# Shaping a nanobody against a ribosomal L7/L12 domain protein

The target is the ribosomal protein L7/L12 C-terminal domain-containing protein from Sphingorhabdus.

Target sequence: MTGDGEFDWLSFALGLFAGVVLSWILNRRRKLQIEPVQPIEPRELHGDLKALVLLYRADGRKIEAIKLVREQLDCDLRTAKYLVEHVR

Starting nanobody, numbered sequentially along the chain: QVQLVESGGGLVQAGGSLRLSCAASGFHFNIGAMNWFRRAPGKEREFVAAIMISTGKIFYTDSVQGRFTISRDHAKNTVSLQMNSLRPEDTAVYYCAATAIPAYGLSLYWGQGTRVTVSA

Predicted starting complex, target first:
């Protein structure tokens, strides 16, 4: 008792859907591969990052120091600006 | 691929000299600063010296002032650290670090380090 003779819309649709889903999964894997390696730091800079921030500020490059903090700590702009402005 | 390669480490007697070099390659954007850091056994990594590429401004930590000289090689993206009057407390792994300015941020890159041992 095998039904046949109709075009197989279900198989065709599943094939297209599977292709789209696979493409999305591969895209998501690229986007999800990187997690921040650093945890959220306390409310002050220390270590290597502190030294680099002080260097950039002394050279008159506060905006670059803020960008560095944002990238290294994965924090928002307001937090990064606060940290750069209050480093001693 | 972005790479920082340190060279010139080794074993030297106190009072001697070594010259470290750091070659930067694979950068498609401007390097803002080249830096030297070091980590002595059992201690946290610490800043040693830096040169700001656009201005040529140079910074040293107090303990190396007058003994170490950072310079930029005439071939761009190469930085050297001349270390004179070496002391046993200068024993450390020395790391080159570069801050680079991509279109949308500022990235920090590290080399693998080169070991410097100063014997009494």
């Amino acid at each position: 008792m095998t039904g046949d003779g109709e075009f197989d819309w279900l198989s065709f649709a599943l094939g297209l859907f599977a292709g789209v889903v696979l493409s999305w999964i591969l895209n998501r894997r690229r986007k999800l591969q990187i997690e921040p390696v650093q945890p959220i730091e306390p409310r002050e800079l220390h270590g290597d990052l502190k030294a680099l921030v002080l260097l950039y500020r002394a050279d008159g490059r506060k905006i670059e120091a803020i960008k560095l903090v944002r990238e290294q700590l994965d924090c928002d702009l307001r937090t990064a600006k606060y940290l750069v402005e209050h480093v001693r | 691929q972005v790479q920082l390669v340190e060279s010139g480490g080794g074993l030297v007697q106190a009072g001697g000299s070594l010259r470290l070099s750091c070659a930067a390659s694979g950068f498609h954007f401007n390097i803002g600063a080249m830096n030297w850091f070091r980590r002595a056994p059992g201690k946290e990594r610490e800043f040693v010296a830096a040169i700001m590429i656009s201005t040529g401004k140079i910074f040293y930590t107090d303990s190396v002032q007058g003994r170490f000289t950072i310079s930029r090689d005439h071939a761009k993206n190469t930085v050297s650290l001349q270390m004179n009057s070496l002391r046993p407390e200068d024993t450390a792994v020395y790391y080159c670090a570069a801050t680079a300015i991509p279109a949308y941020g500022l990235s920090l890159y590290w080399g693998q380090g080169t070991r410097v041992t100063v014997s009494a």

All structures and binding outcomes here are predicted rather than measured.

## CDR2 and CDR3 around target Asp59 and Tyr56

Would ordering p.Met52Arg + p.Thr55Tyr + p.Ser107Asn give me a better binder? No, it is predicted to be worse than its parent, the best design so far. In the parent's CDR2, Met52 rests against target Tyr56 and Asp59, and Thr55 hydrogen-bonds to that aspartate. In CDR3, Ser107 bonds to target Glu71. The variant cannot be placed reliably on the target, and no single mutation can be blamed.

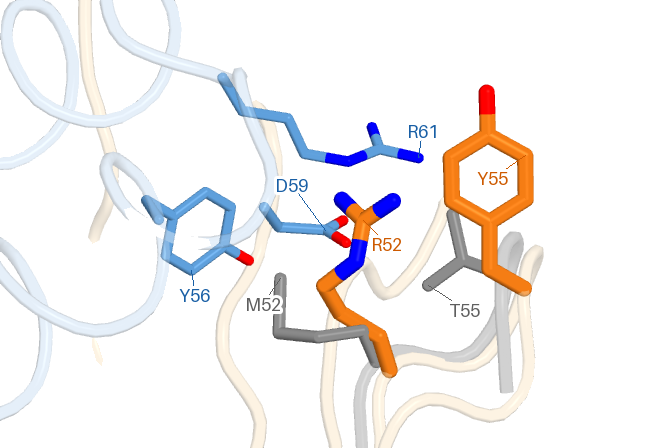
The p.Met52Arg + p.Thr55Tyr mutations are overlaid on the parent's pose near target Tyr56, Asp59 and Arg61, with old side chains gray, new ones orange and target residues blue. Only one of the repeated predictions is pictured each time, with dashes for its possible hydrogen bonds; the text counts only contacts that most of the models share.

Does p.Thr99Leu help or hurt? It hurts predicted binding. Thr99 in CDR3 touches target Leu52 and Tyr56 and hydrogen-bonds to the tyrosine. Leucine is larger and has no hydroxyl. Either difference could matter, but the variant's position is too uncertain to tell.

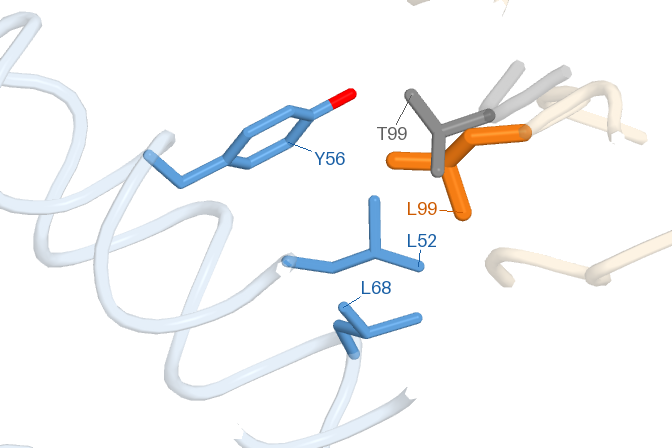
The p.Thr99Leu mutation is shown with target Leu52, Tyr56 and Leu68.

Should I worry that p.Thr55Asn might wreck binding? Yes, binding is predicted to worsen. Binder Thr55 both nestles against target Asp59 and hydrogen-bonds to it. Asparagine can also donate hydrogen bonds, yet no dependable pose emerges, which suggests that polarity alone is not enough here.

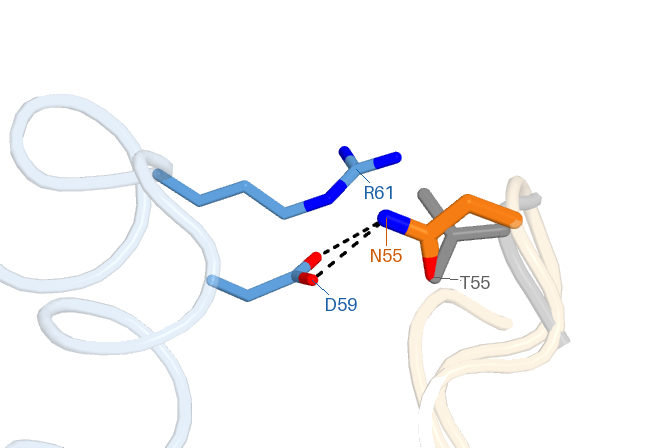
The p.Thr55Asn mutation is shown with target Asp59 and Arg61.

Would p.Lys57Gly + p.Leu108Val give me a better binder than I have now? No, a worse one is expected. Lys57 in CDR2 bonds to the backbone of target Ala58, while Leu108 in CDR3 lies against target Leu52 and Gln72. Both mutations shorten the binder's reach and might cost these contacts, though the variant's placement is unresolved.

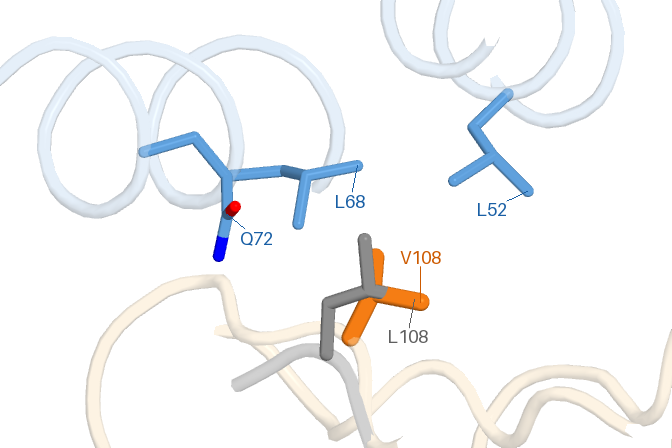
The p.Leu108Val mutation is overlaid on the parent's pose near target Leu52, Leu68 and Gln72.

## Loop side chains against the target helices

Does p.Lys57Asn + p.Leu106Ile help or hurt? It helps predicted binding, and this variant becomes the parent. Binder position 57 trades its hydrogen bond to the backbone of target Ala58 for one to target Asp59, which binder Phe59 now also touches. In CDR3, Ile106 keeps leucine's contacts with target Glu64 and Leu68 but exchanges Tyr56 for Lys67. Binder Ser107 loses its backbone bond to target Glu71. An amide suits an aspartate partner, and isoleucine's branching may suit the helix surface, but their contributions cannot be separated.

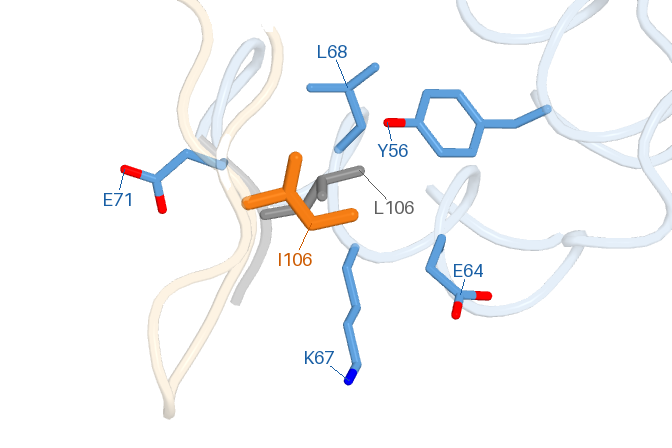
The p.Leu106Ile mutation is shown with target Tyr56, Glu64, Lys67, Leu68 and Glu71.

I'm worried p.Met52Phe might wreck binding. Should I be? No, it is predicted to enhance it, and Phe52 is carried forward. In the parent, Met52 touches target Leu55, Tyr56 and Asp59. The ring keeps these neighbors and also reaches target Arg61, so a broad, flat side chain may cover this patch better. Elsewhere, binder Ser107 regains its backbone bond to target Glu71, and framework Phe47 loses touch with target Ala51.

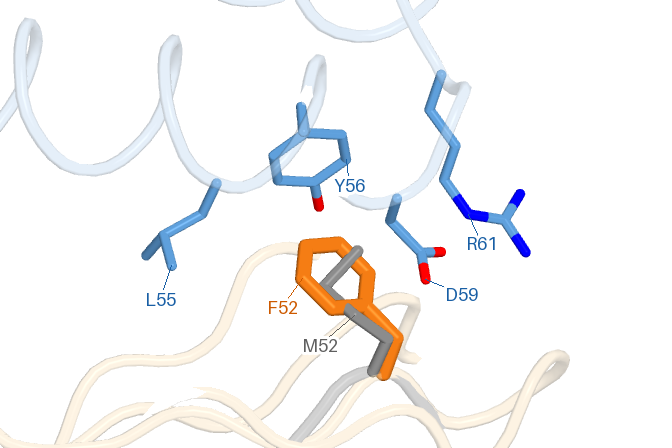
The p.Met52Phe mutation is shown with target Leu55, Tyr56, Asp59 and Arg61.

Would ordering p.Phe52Val + p.Ile106Tyr improve on the parent? No, the prediction is a far worse binder, with no reliable pose. Valine probably cannot span the target patch from Leu55 to Arg61 as the ring does. Tyrosine may crowd target Glu64, Lys67 and Leu68, where isoleucine fits. Either mutation could be responsible.

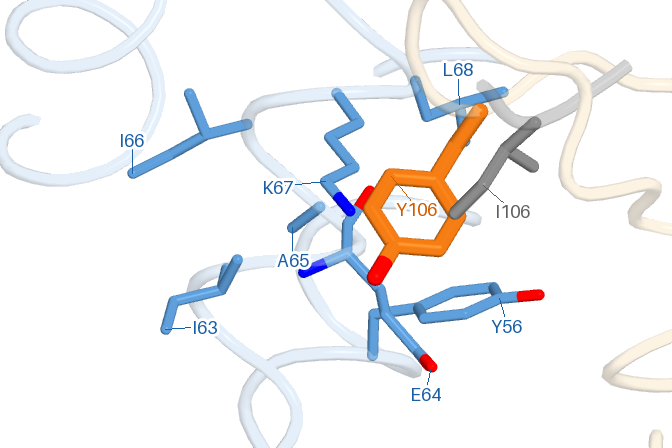
The p.Ile106Tyr mutation is overlaid on the parent's pose near target Tyr56 and Ile63 through Leu68.

Does p.Phe52Lys + p.Ser54Tyr + p.Ile101Tyr help or hurt? It hurts predicted binding badly. In the parent, Phe52 touches target Arg61, Ser54 hydrogen-bonds to it, and Ile101 in CDR3 only grazes target Glu64. A lysine near that arginine could be repelled, and the tyrosines add bulk. Without a trustworthy pose, these remain guesses.

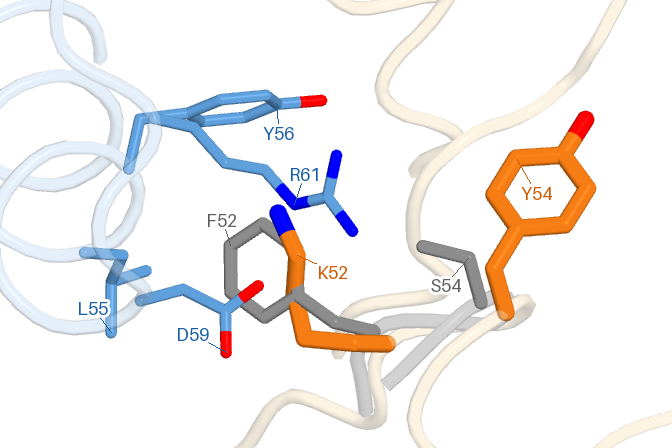
The p.Phe52Lys + p.Ser54Tyr mutations are overlaid on the parent's pose near target Leu55, Tyr56, Asp59 and Arg61.

## The surface around target Leu52, Leu55 and Tyr56

Should I worry about p.Phe59Ala + p.Leu108Gln? Yes, binding is predicted to worsen sharply. Phe59 in CDR2 covers target Leu55, Ala58 and Asp59, and binder Leu108 meets target Leu52 and Gln72. Removing the ring and making the leucine polar plausibly weakens nonpolar packing at both sites, though no clear binding arrangement emerges.

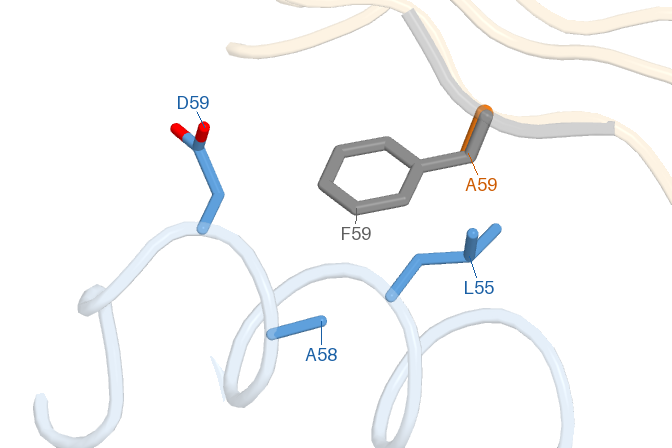
The p.Phe59Ala mutation is overlaid on the parent's pose near target Leu55, Ala58 and Asp59.

Would p.Thr99Trp + p.Ser107Lys give me a better binder? No, a far worse one is predicted. The parent's small hydroxyl residues bond to target Tyr56 and Glu71, respectively. Lysine could in principle pair with the glutamate, but both replacements need much more room. Crowding is only a possible cause, since the variant cannot be positioned with confidence.

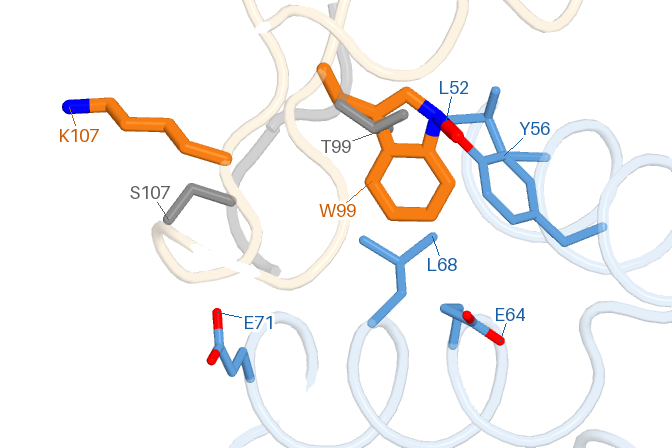
The p.Thr99Trp + p.Ser107Lys mutations are shown with target Leu52, Tyr56, Glu64, Leu68 and Glu71.

Does p.Leu108Met help or hurt? It hurts greatly in the prediction, leaving no convincing pose. Methionine is hydrophobic too, but longer, unbranched and more flexible. Because this mutation stands alone, it suggests that the space by target Leu52 and Gln72 favors leucine's particular shape.

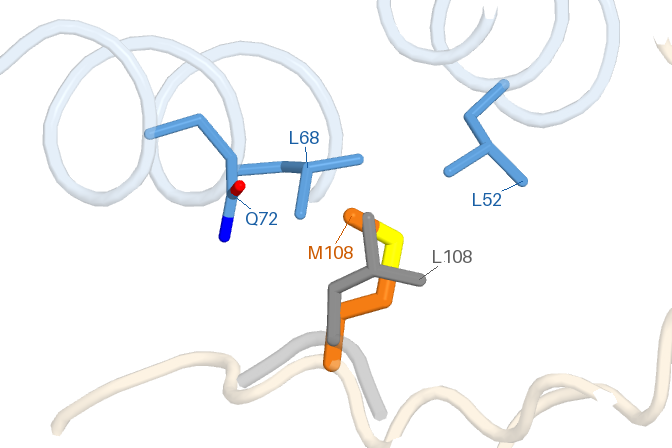
The p.Leu108Met mutation is shown with target Leu52, Leu68 and Gln72.

Is there reason to fear p.Thr55Asn + p.Thr99Leu + p.Leu108His? Yes, modelled binding is far worse, and the pose is uncertain. The threonines bond to target Asp59 and Tyr56, and each of their replacements is unfavorable alone in the starting design. Histidine also puts a polar ring where leucine meets target Leu52, though its share of the loss is unknown.

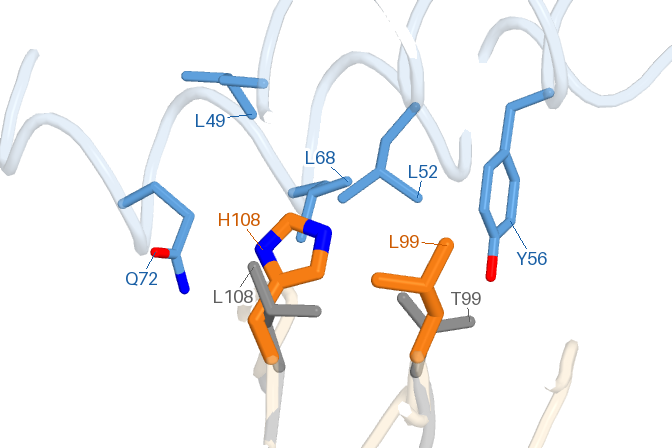
The p.Thr99Leu + p.Leu108His mutations are overlaid on the parent's pose near target Leu52, Tyr56, Leu68 and Gln72.

## The loops around target Tyr56, Asp59 and Arg61

Would ordering p.Gly32Arg + p.Ser54Arg + p.Ile106Leu give me a better binder? No, it is predicted to be far worse. Gly32 in CDR1 only brushes target Tyr56, whereas Arg32 forms a salt bridge with target Glu64 but sits near the positive target Arg61. Binder Arg54 loses serine's hydrogen bond to that arginine. The restored Leu106 keeps isoleucine's packing partners, adding target Tyr56 and a backbone bond to target Glu71. Charge repulsion and the lost bond may outweigh the new contacts.

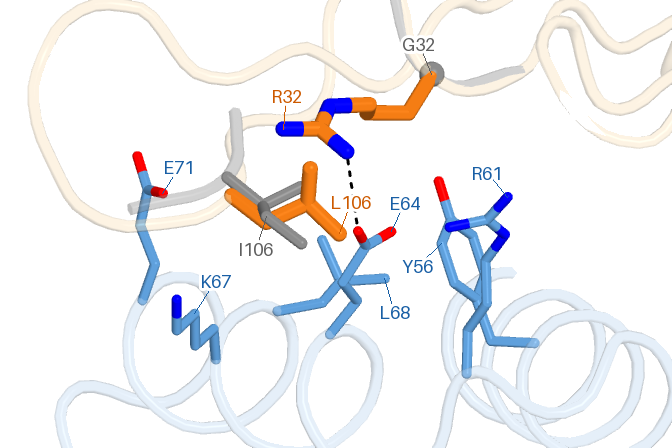
The p.Gly32Arg + p.Ile106Leu mutations are shown with target Tyr56, Arg61, Glu64, Lys67, Leu68 and Glu71.

Does p.Pro102Arg help or hurt? Neither: predicted binding is about the same, so the parent stays. Neither residue makes lasting contact with the target from this CDR3 position, which may explain the tolerance. Binder Asn57 gains packing against target Asp59, and binder Ile106 a backbone bond to target Glu71, without evident benefit.

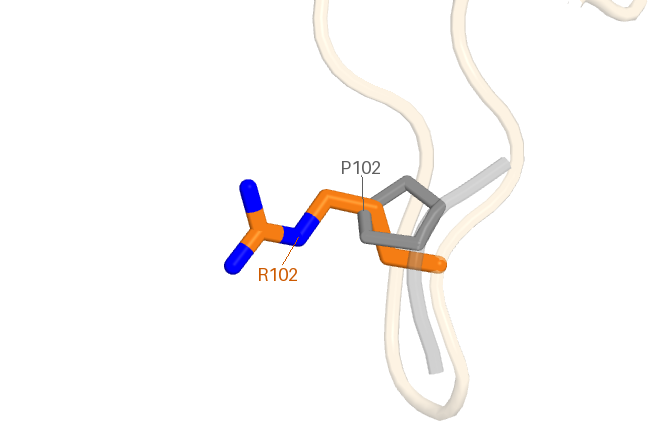
The p.Pro102Arg mutation is shown with no target residue near enough to draw.

Should I worry that p.Thr99Ser might wreck binding? Yes, it is predicted to become much worse. Serine still touches and hydrogen-bonds to target Tyr56, while binder Leu108 loses contact with target Gln72. That small change hardly explains so large a drop. Threonine's methyl group may fill space or steady CDR3.

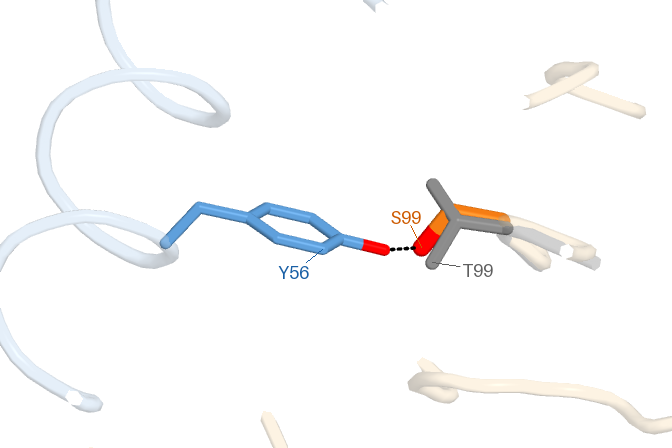
The p.Thr99Ser mutation is shown beside target Tyr56, with the parent overlaid on the variant's pose.

Would p.Thr55Ser + p.Asn57Arg give me a better binder? No, an equivalent one is expected, and neither mutation is kept. Binder Ser55 retains the hydrogen bond to target Asp59 but loses threonine's packing. Binder Arg57 replaces asparagine's bond to that aspartate with packing and a salt bridge, and also bonds to the backbone of target Ala58. Binder Ser107 loses its backbone bond to target Glu71. The gains and losses may cancel.

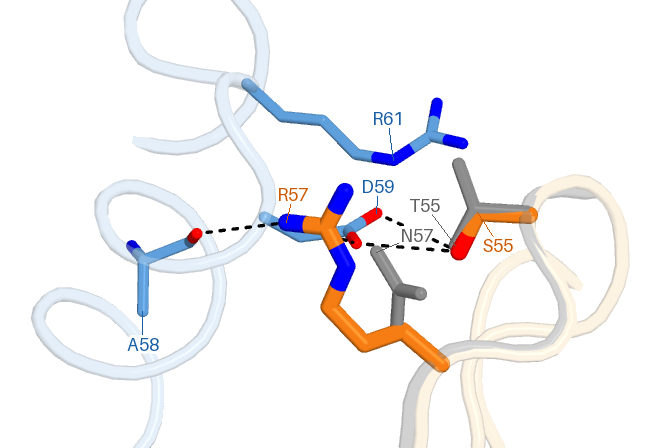
The p.Thr55Ser + p.Asn57Arg mutations are shown with target Ala58, Asp59 and Arg61.

Does p.Gly32Glu + p.Ser54Ala + p.Pro102Arg help or hurt? It helps predicted binding, and all three pass into the new parent. Where glycine offers almost no contact, Glu32 forms a salt bridge with target Arg61, hydrogen-bonds to target Tyr56, and lies against both that tyrosine and the like-charged target Glu64. Binder Ala54 gives up serine's bond to the arginine. Binder Thr99 regains contact with target Leu52, and the backbone bond to target Glu71 passes from binder Ser107 to Ile106.

Since p.Pro102Arg is neutral alone, the other mutations are likelier causes. Charge pairing with target Arg61 would also fit the poor prediction for the Arg32 variant, but neither variant isolates position 32.

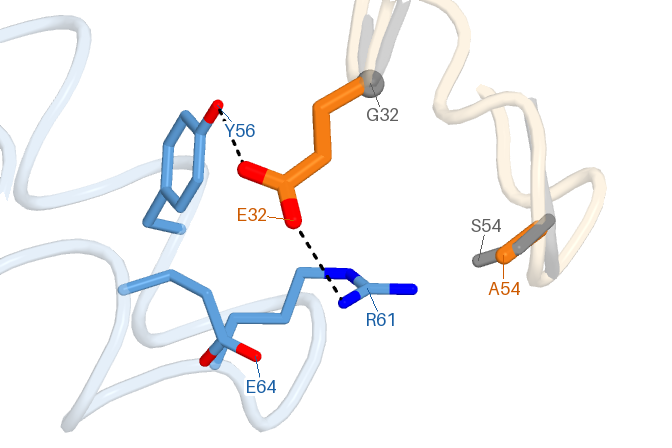
The p.Gly32Glu + p.Ser54Ala mutations are shown with target Tyr56, Arg61 and Glu64.

## Polar contacts at target Glu71 and Asp59

I'm worried about p.Tyr104Asp + p.Ser107Ala. Should I be? No, predicted binding seems about the same, and the parent stays. In CDR3, Tyr104 makes a backbone hydrogen bond to target Arg70, while Asp104 lacks it and sits near the like-charged target Glu71. Binder Ala107 loses serine's bond to that glutamate and only skims it and target Gln72. These bonds appear dispensable in this parent.

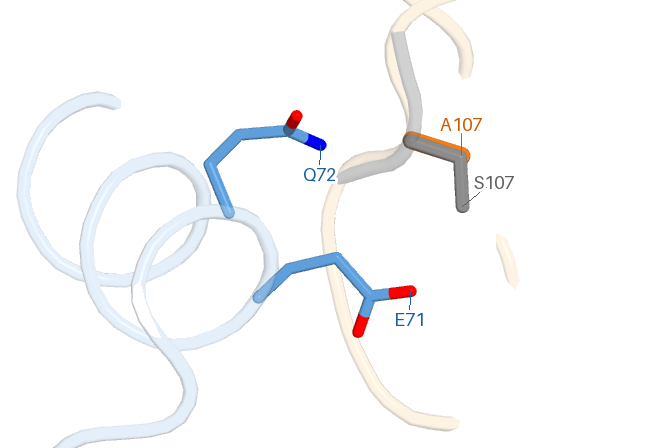
The p.Ser107Ala mutation is shown with target Glu71 and Gln72.

Would ordering p.Phe59Tyr give me a better binder? No, the prediction is an equivalent one, so phenylalanine stays. The ring still covers target Leu55, Ala58 and Asp59, and now hydrogen-bonds to the aspartate. Binder Thr55 loses both its bond and its packing there, so one partner may simply replace another.

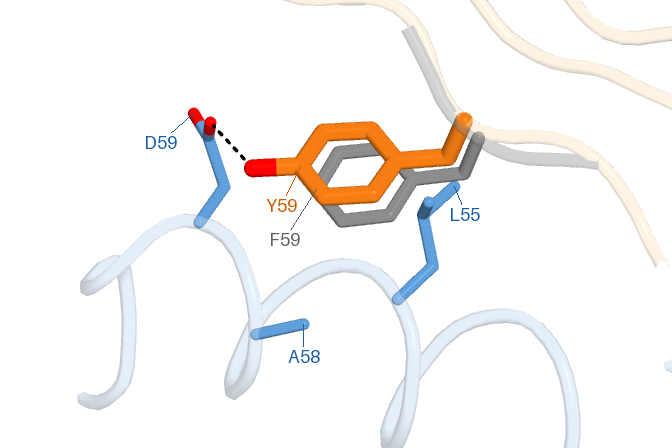
The p.Phe59Tyr mutation is shown with target Leu55, Ala58 and Asp59.

## The whole interface

The best design carries p.Gly32Glu + p.Met52Phe + p.Ser54Ala + p.Lys57Asn + p.Pro102Arg + p.Leu106Ile. It is predicted to bind far better than the start, with a confidently modelled interface.

Final sequence: QVQLVESGGGLVQAGGSLRLSCAASGFHFNIEAMNWFRRAPGKEREFVAAIFIATGNIFYTDSVQGRFTISRDHAKNTVSLQMNSLRPEDTAVYYCAATAIRAYGISLYWGQGTRVTVSA

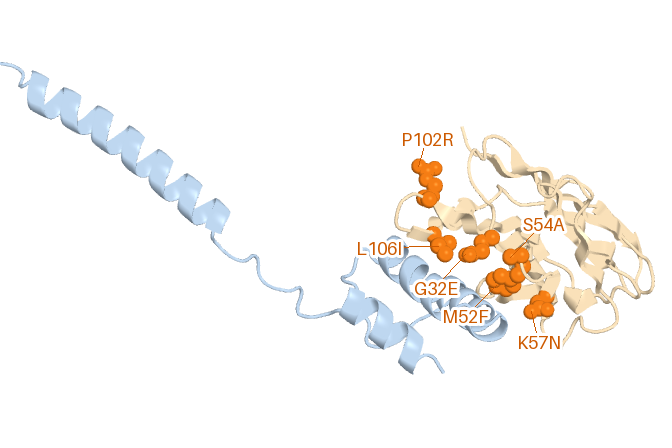
The final complex shows the target in pale blue and the binder in pale orange, with side chains that differ from the start as orange spheres.

The predictions favor closely fitted packing over target Leu52, Leu55 and Tyr56. On the binder, the clearest preferences are an aromatic Phe52, a small, branched, hydroxyl-bearing Thr99 and a branched, nonpolar Leu108. Position 59 accepts phenylalanine or tyrosine. Framework Phe37, Arg45, Phe47 and Trp110, with Ala50 in CDR2, meet the target between Asp48 and Leu55, but their alternatives are untested.

Around this core, the predictions favor hydrogen-bond donors facing target Asp59, such as binder Thr55 and Asn57. On the evidence of combined mutations, they also favor an acidic Glu32 near target Arg61 and an aliphatic Ile106 against target Glu64, Lys67 and Leu68. Binder positions 102, 104 and 107 tolerate some change.

The predictions argue against asparagine at binder position 55 and, less directly, against positive charge at 32, 52 or 54 or loss of the ring at 59. They also warn against replacing Thr99 or Leu108, where even conservative mutations sharply weaken modelled binding.